The target is a DUF2283 domain-containing protein from Chloroflexota, possibly a single domain of it. Its site consists mostly of β-strands, edged by loops and a little helix. The binder is a nanobody, numbered sequentially along its chain rather than by an antibody scheme. All structures and binding changes here are computed, not measured.

Target sequence: MEQVKVYYDPVGNSLTVWFGEPTREDVSTMVTDDLVVMKDKEGRVIGVEKLFFAAQPGTLRVQFETLTSALDALTK

Starting nanobody: QVQLQESGGGLVQPGGSLRLSCAASGSISSKNPMGWYRQTPGNQRELVATISSRGSPAYADSLKGRFTISRENAENTVYLQMNSLKPEDTAIYYCKYRQVSDDGSMYVYWGQGTQVTVSS

Predicted structure:
Amino acid sequence: MEQVKVYYDPVGNSLTVWFGEPTREDVSTMVTDDLVVMKDKEGRVIGVEKLFFAAQPGTLRVQFETLTSALDALTK
Amino acid sequence: QVQLQESGGGLVQPGGSLRLSCAASGSISSKNPMGWYRQTPGNQRELVATISSRGSPAYADSLKGRFTISRENAENTVYLQMNSLKPEDTAIYYCKYRQVSDDGSMYVYWGQGTQVTVSS
Repeated sequence: MEQVKVYYDPVGNSLTVWFGEPTREDVSTMVTDDLVVMKDKEGRVIGVEKLFFAAQPGTLRVQFETLTSALDALTK
Repeated sequence: QVQLQESGGGLVQPGGSLRLSCAASGSISSKNPMGWYRQTPGNQRELVATISSRGSPAYADSLKGRFTISRENAENTVYLQMNSLKPEDTAIYYCKYRQVSDDGSMYVYWGQGTQVTVSS
């Protein structure tokens, strides 16, 4: 449930990030020429697709960092 | 396990119309969105139109008013009606089907493409 899923499509040259279950998608909207936003029935954003996103094989890197917070400061 | 069959492309004069069809078969669910993309040589695929499982369409802004996407859920077929065609609409048009399996994995299927050429 508390999961972020990232999909890279090397054929379509796009990167999709889901913040909620993809099966809940009700509508998608082009916000810009290169960004699609997927929403559920309540209008909440549950995913985004970045178009025109091409990476050479093996060069795509994802960096995850949690910004400094009271909880993070206590656990480090 | 999903096959996409595109049809309806061809040569047309400026101002003309074409209707593209894409039929999805195999392990298909009516809850999966479908869409149309296009690609010109030297460029990446751009979104033309998408339609949700509930029939809600979305379009690239530059194509608004000239293209209409629709869906026949009983046969998992999506259509693209293209009117007032211009030479800049010349491209290979690809159908896309996005599926989420029972295990939560997302799969994307592309058709082989259909050529649309707008030339006098």

The first mutant changes R to I at position 98, in CDR3, and predicted binding falls far below that of the starting design. The arginine packs against target W18 and forms a salt bridge with E25. Isoleucine is shorter and uncharged, and no reliable pose emerges.

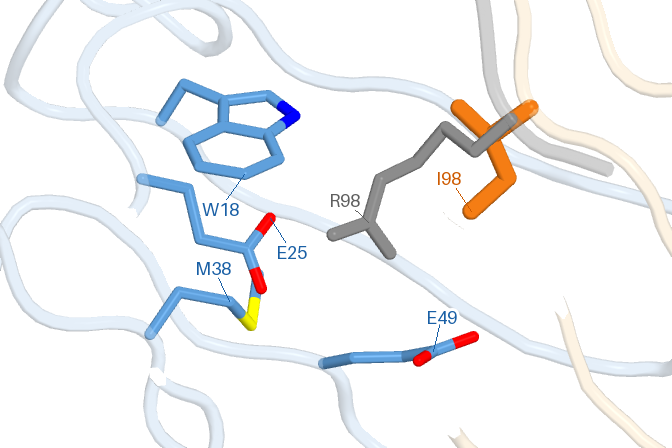
R to I at position 98 near target W18, E25 and E49, with the old side chain gray, the new one orange and target residues blue. These views use one predicted model apiece and draw its polar contacts as dashes; only those that persist from model to model count as bonds in the text.

Next comes V to L at position 100, also in CDR3, and modeled binding worsens greatly. Valine rests against target P22 and T23 in the helical segment. Leucine is equally nonpolar but branches farther from the backbone, which may fit poorly, since the complex cannot be modeled with confidence.

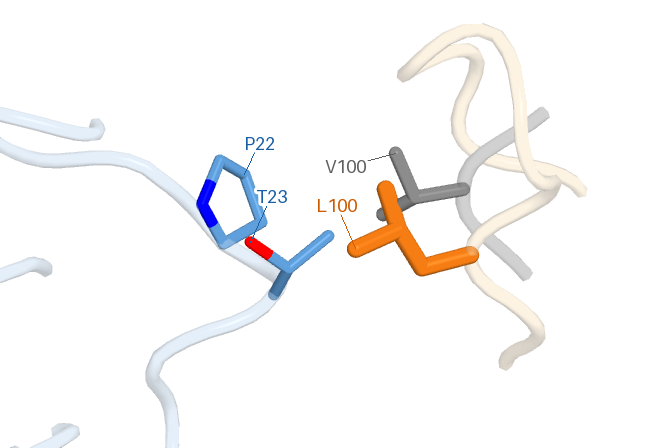
V to L at position 100, beside target P22 and T23.

On this prediction, M to L at position 106 would make binding weaker. This CDR3 methionine lies across target Y7, T16 and W18, and its backbone hydrogen-bonds to Y7. The pose becomes uncertain with leucine, whose fork may adapt less well than a flexible, unbranched chain.

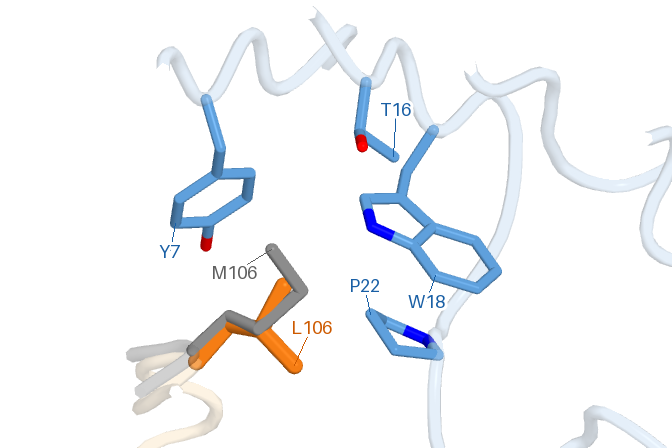
M to L at position 106, with target Y7, T16 and W18.

In silico, R to Y at position 98 should lower affinity sharply. A tyrosine ring could in principle pack against target W18, but it offers E25 no countercharge, and the nanobody finds no dependable placement.

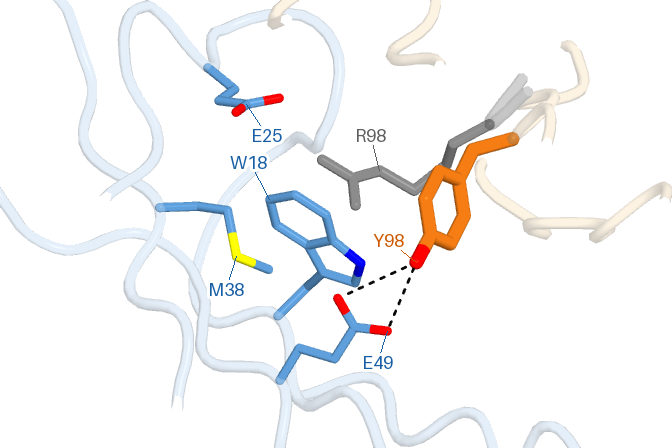
R to Y at position 98, with target W18, E25 and E49.

Modeling suggests that with M to Q at position 106 the binder loses affinity. Glutamine roughly preserves methionine's length, yet gives no trustworthy pose. Its polar amide probably suits the aromatic surface of target Y7 and W18 less well than sulfur and methyl do.

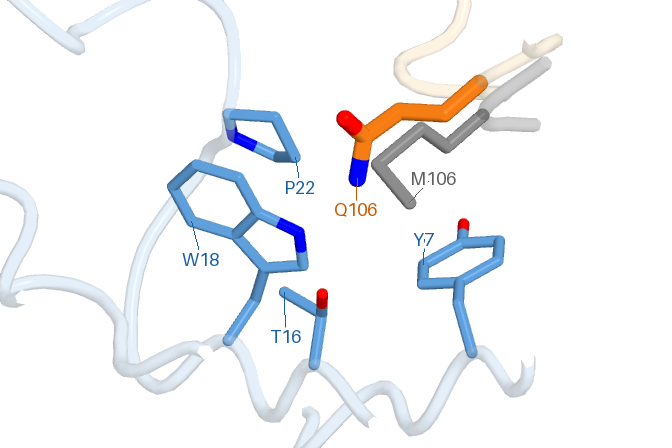
M to Q at position 106, with target Y7, T16 and W18.

Three mutations are evaluated together, R to Y at position 54, K to R at position 96 and G to V at position 104, and they hurt predicted binding. The original residues make, respectively, a salt bridge with target D26, a salt bridge with E49 and a backbone hydrogen bond to K5. The mutant's pose is unresolved, and no single change can be blamed.

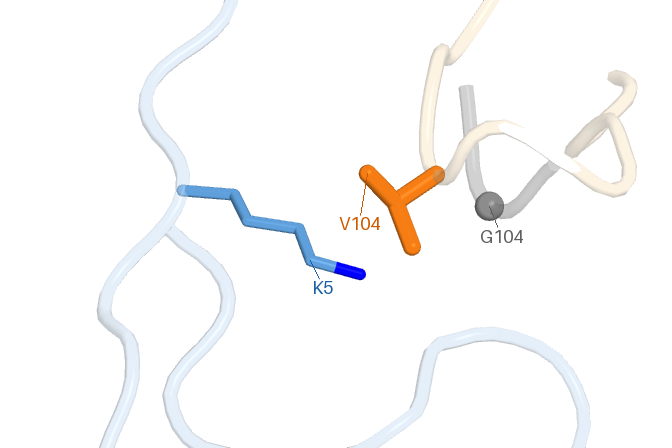
G to V at position 104, beside target K5.

With A to I at position 58, in CDR2, predicted binding improves on the starting design. Alanine only grazes target S28, whereas isoleucine packs against S28, T29 and M30. The larger side chain appears to cover strand surface that a methyl group leaves bare. This mutant becomes the best design so far.

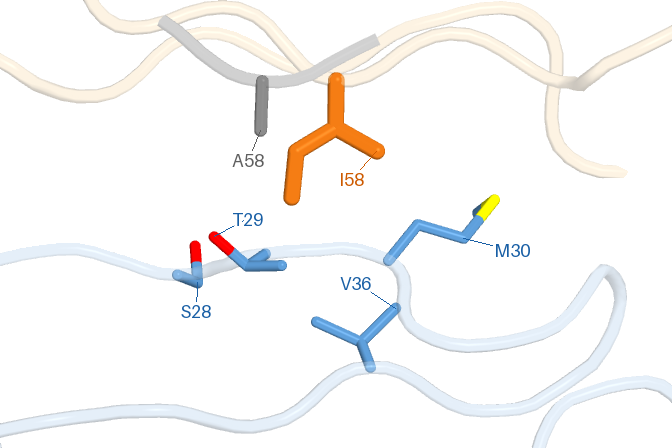
A to I at position 58, with target S28, T29, M30 and V36.

The mutation R to S at position 98 follows, and modeled binding is much worse. Serine lacks the reach for target W18 and the charge for E25, and no convincing complex results. Aliphatic, aromatic and small polar replacements all fare alike, suggesting a need for arginine's long, cationic side chain.

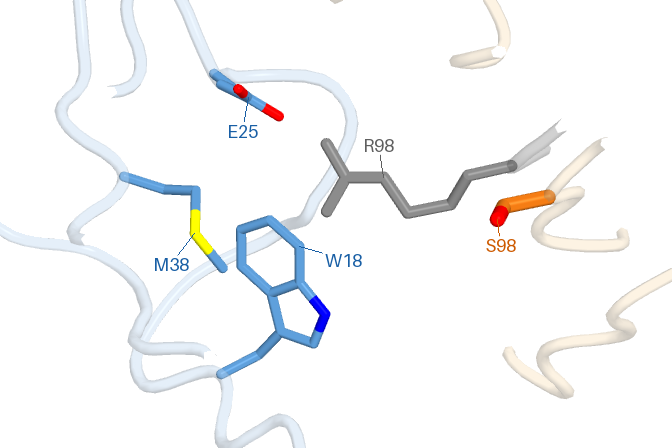
R to S at position 98, with target W18, E25 and M38.

V to I at position 100 would, by prediction, make binding stronger. Isoleucine keeps valine's packing against target P22 and T23 and also reaches W18. It retains the branch at the β-carbon, so the extra carbon probably extends an existing fit. The mutation joins I58 in the best design so far.

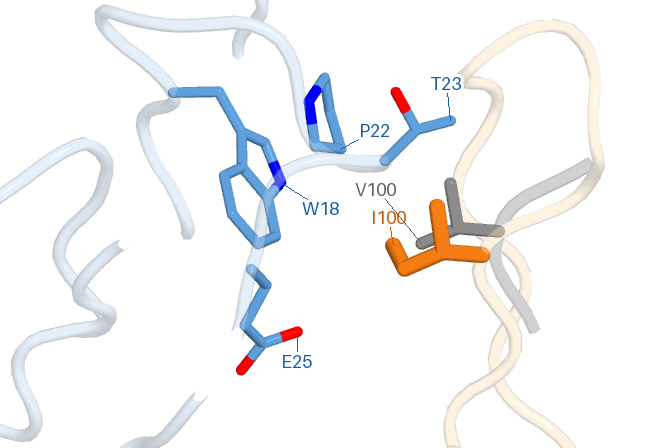
V to I at position 100, with target W18, P22 and T23.

In the model, I to L at position 100 should reduce affinity greatly. Where isoleucine nestles against target W18, P22 and T23, its isomer gives no reliable pose. The two have the same size, so shape seems decisive, with β-branching preferred.

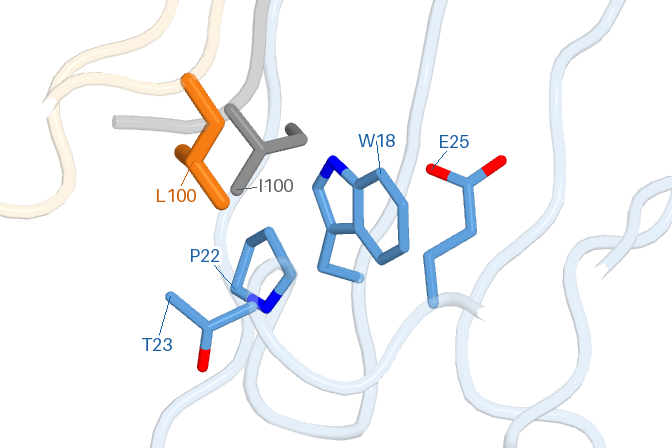
I to L at position 100, with target W18, P22 and T23.

Modeling indicates that upon P to I at position 57 the binder retains about the same affinity. Neither side chain makes lasting contact with the target from this CDR2 position, and the mutation is not kept.

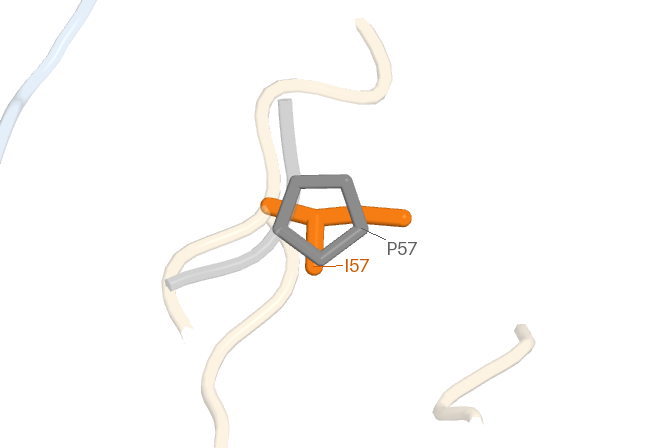
P to I at position 57, with no target residue near enough to draw.

Combining K to N at position 31, P to R at position 33 and P to I at position 57 helps predicted binding. None of the old residues steadily touches the target. Now R33, in CDR1, forms a salt bridge with target E25, while N31 brushes P22 and T23 and I57 brushes S28. Binder S56 gains a hydrogen bond to the S28 backbone, although I58 loses its packing on T29 and R98 its packing on W18.

The new salt bridge is a plausible contributor, and I57 alone changes little, but no mutant isolates R33 or N31. All three mutations enter the best design so far.

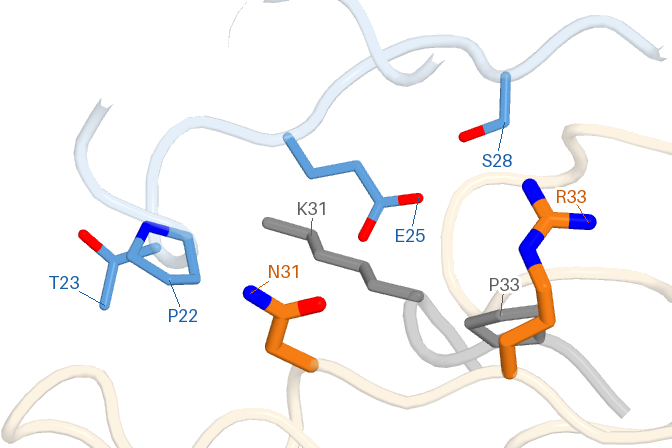
P to R at position 33 and K to N at position 31, with target P22, T23, E25 and S28.

In this new background, M to L at position 106 leaves predicted binding far below that of the best design so far. Leucine still packs against target Y7 and W18, but loses T16 and the backbone hydrogen bond to Y7. In the framework, Q44 leaves target F52 and W110 loses its hydrogen bond to D9. Binder R45 meets V11 and K96 pairs with D9, evidently without compensating. A poor local fit may thus shift the wider interface.

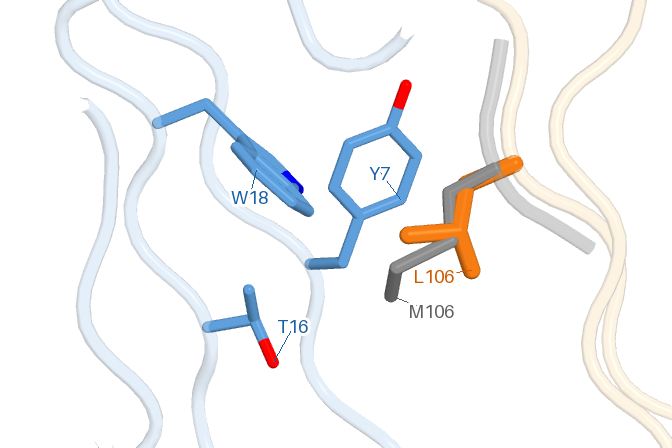
M to L at position 106, with target Y7, T16 and W18.

For D to E at position 102, computed binding holds about steady. Both acids merely skim target T23, so the longer chain seems to find nothing to engage. Aspartate stays.

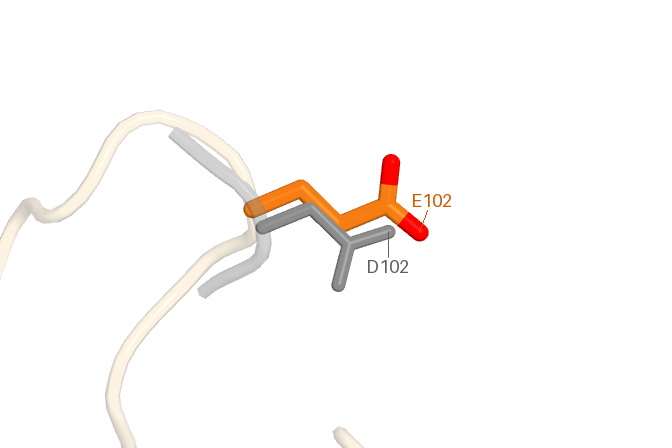
D to E at position 102, with no target residue near enough to draw.

On this prediction, V to A at position 108 would make binding little different. Either residue has only glancing contact with target D9. Binder K96 gains a salt bridge with D9, but without evident benefit, and valine is retained.

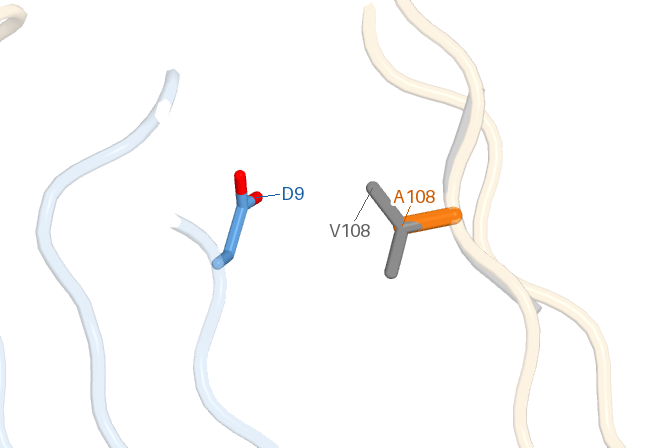
V to A at position 108, beside target D9.

In silico, Y to M at position 59, K to L at position 96 and M to K at position 106 should together lower affinity markedly. Position 59 grazes target M30 before and after. L96 gives up the salt bridge with E49, and K106 keeps only its packing on Y7, losing T16, W18 and the backbone hydrogen bond.

Elsewhere, binder G104 loses its bond to target K5, I100 leaves T23 and Q44 leaves F52, while binder D61 approaches the like-charged D33. New contacts from R45 and R54 do not make up the loss. Removing a paired charge and placing one on an aromatic patch could both be costly, but their effects cannot be separated.

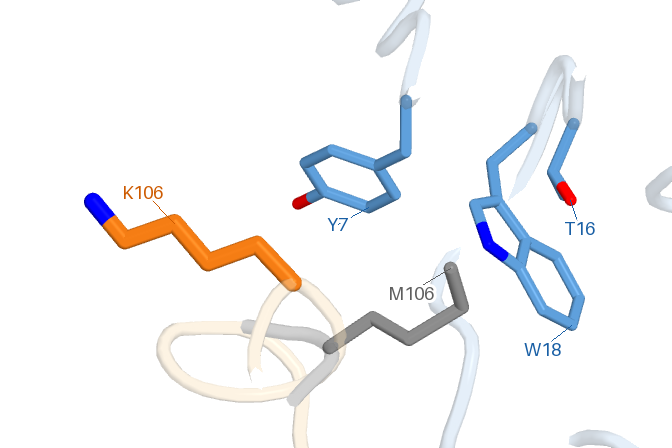
M to K at position 106, with target Y7, T16 and W18.

Modeling suggests that with S to R at position 56, K to H at position 96 and R to K at position 98 the binder loses much affinity. R56 trades the hydrogen bond to the target's S28 backbone for a backbone hydrogen bond and salt bridge with D26. H96 has no steady contact, and K98 abandons E25 for E49, the former partner of K96. Binder I58 also loses target V36, and D61 again nears D33. New salt bridges apparently cannot replace the original arrangement, though no one mutation can be singled out.

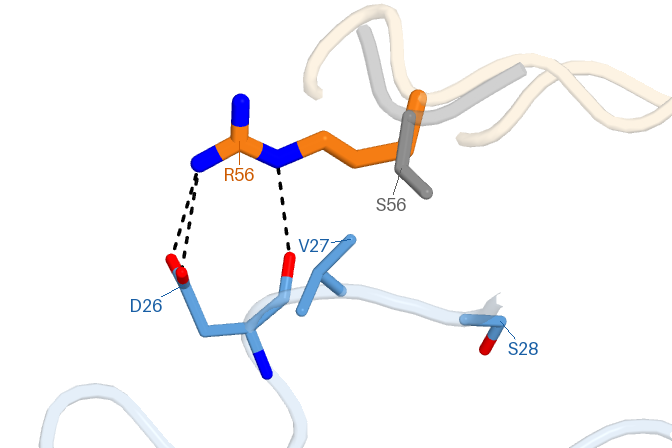
S to R at position 56, with target D26, V27 and S28.

G to S at position 104 neither clearly helps nor hurts predicted binding. Serine preserves the backbone hydrogen bond to target K5 and adds a hydrogen bond to E21, which may gain little over bonding to water. Glycine stays.

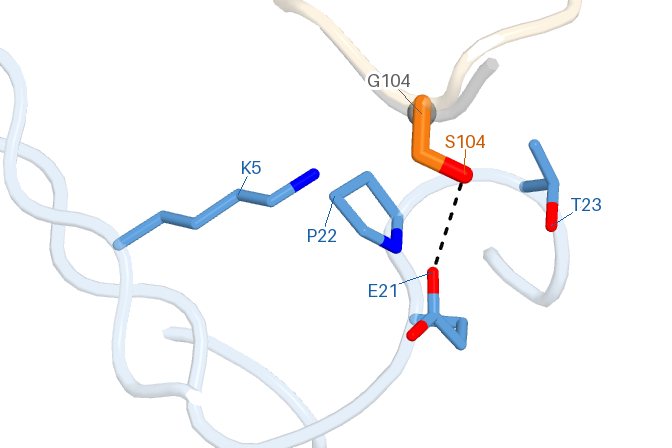
G to S at position 104, with target K5 and E21.

The best design overall carries N31, R33, I57, I58 and I100. It is predicted to bind far better than the starting nanobody, with a confidently modeled interface.

Final nanobody: QVQLQESGGGLVQPGGSLRLSCAASGSISSNNRMGWYRQTPGNQRELVATISSRGSIIYADSLKGRFTISRENAENTVYLQMNSLKPEDTAIYYCKYRQISDDGSMYVYWGQGTQVTVSS

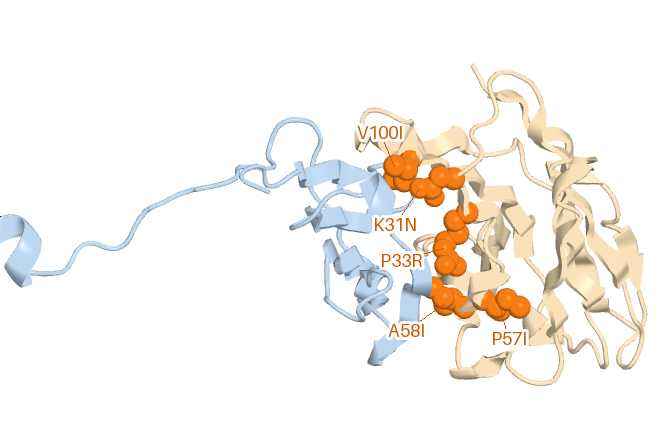
The final complex, with the target pale blue, the binder pale orange and side chains that differ from the start as orange spheres.

For this target, the predictions favor positive charges facing its acidic residues: binder R98 and R33 at E25, R54 at D26 and K96 at E49. The evidence is strongest for R98, since the others change only in combinations. They also favor closely fitted nonpolar side chains: isoleucine at 58 against target S28, M30 and V36, a β-branched residue at 100, preferably isoleucine, against P22 and T23, and methionine at 106 across Y7, T16 and W18.

Hydrogen bonds from the binder's backbone at 104 and 106, and from S56, hold the target's strands. Framework residues Q44, E46, L47 and W110 complete the interface, though none is varied. Positions 102 and 108 tolerate the modest changes tried. The predictions argue against an uncharged residue at 98, leucine at 100 or 106, and polar replacements for M106.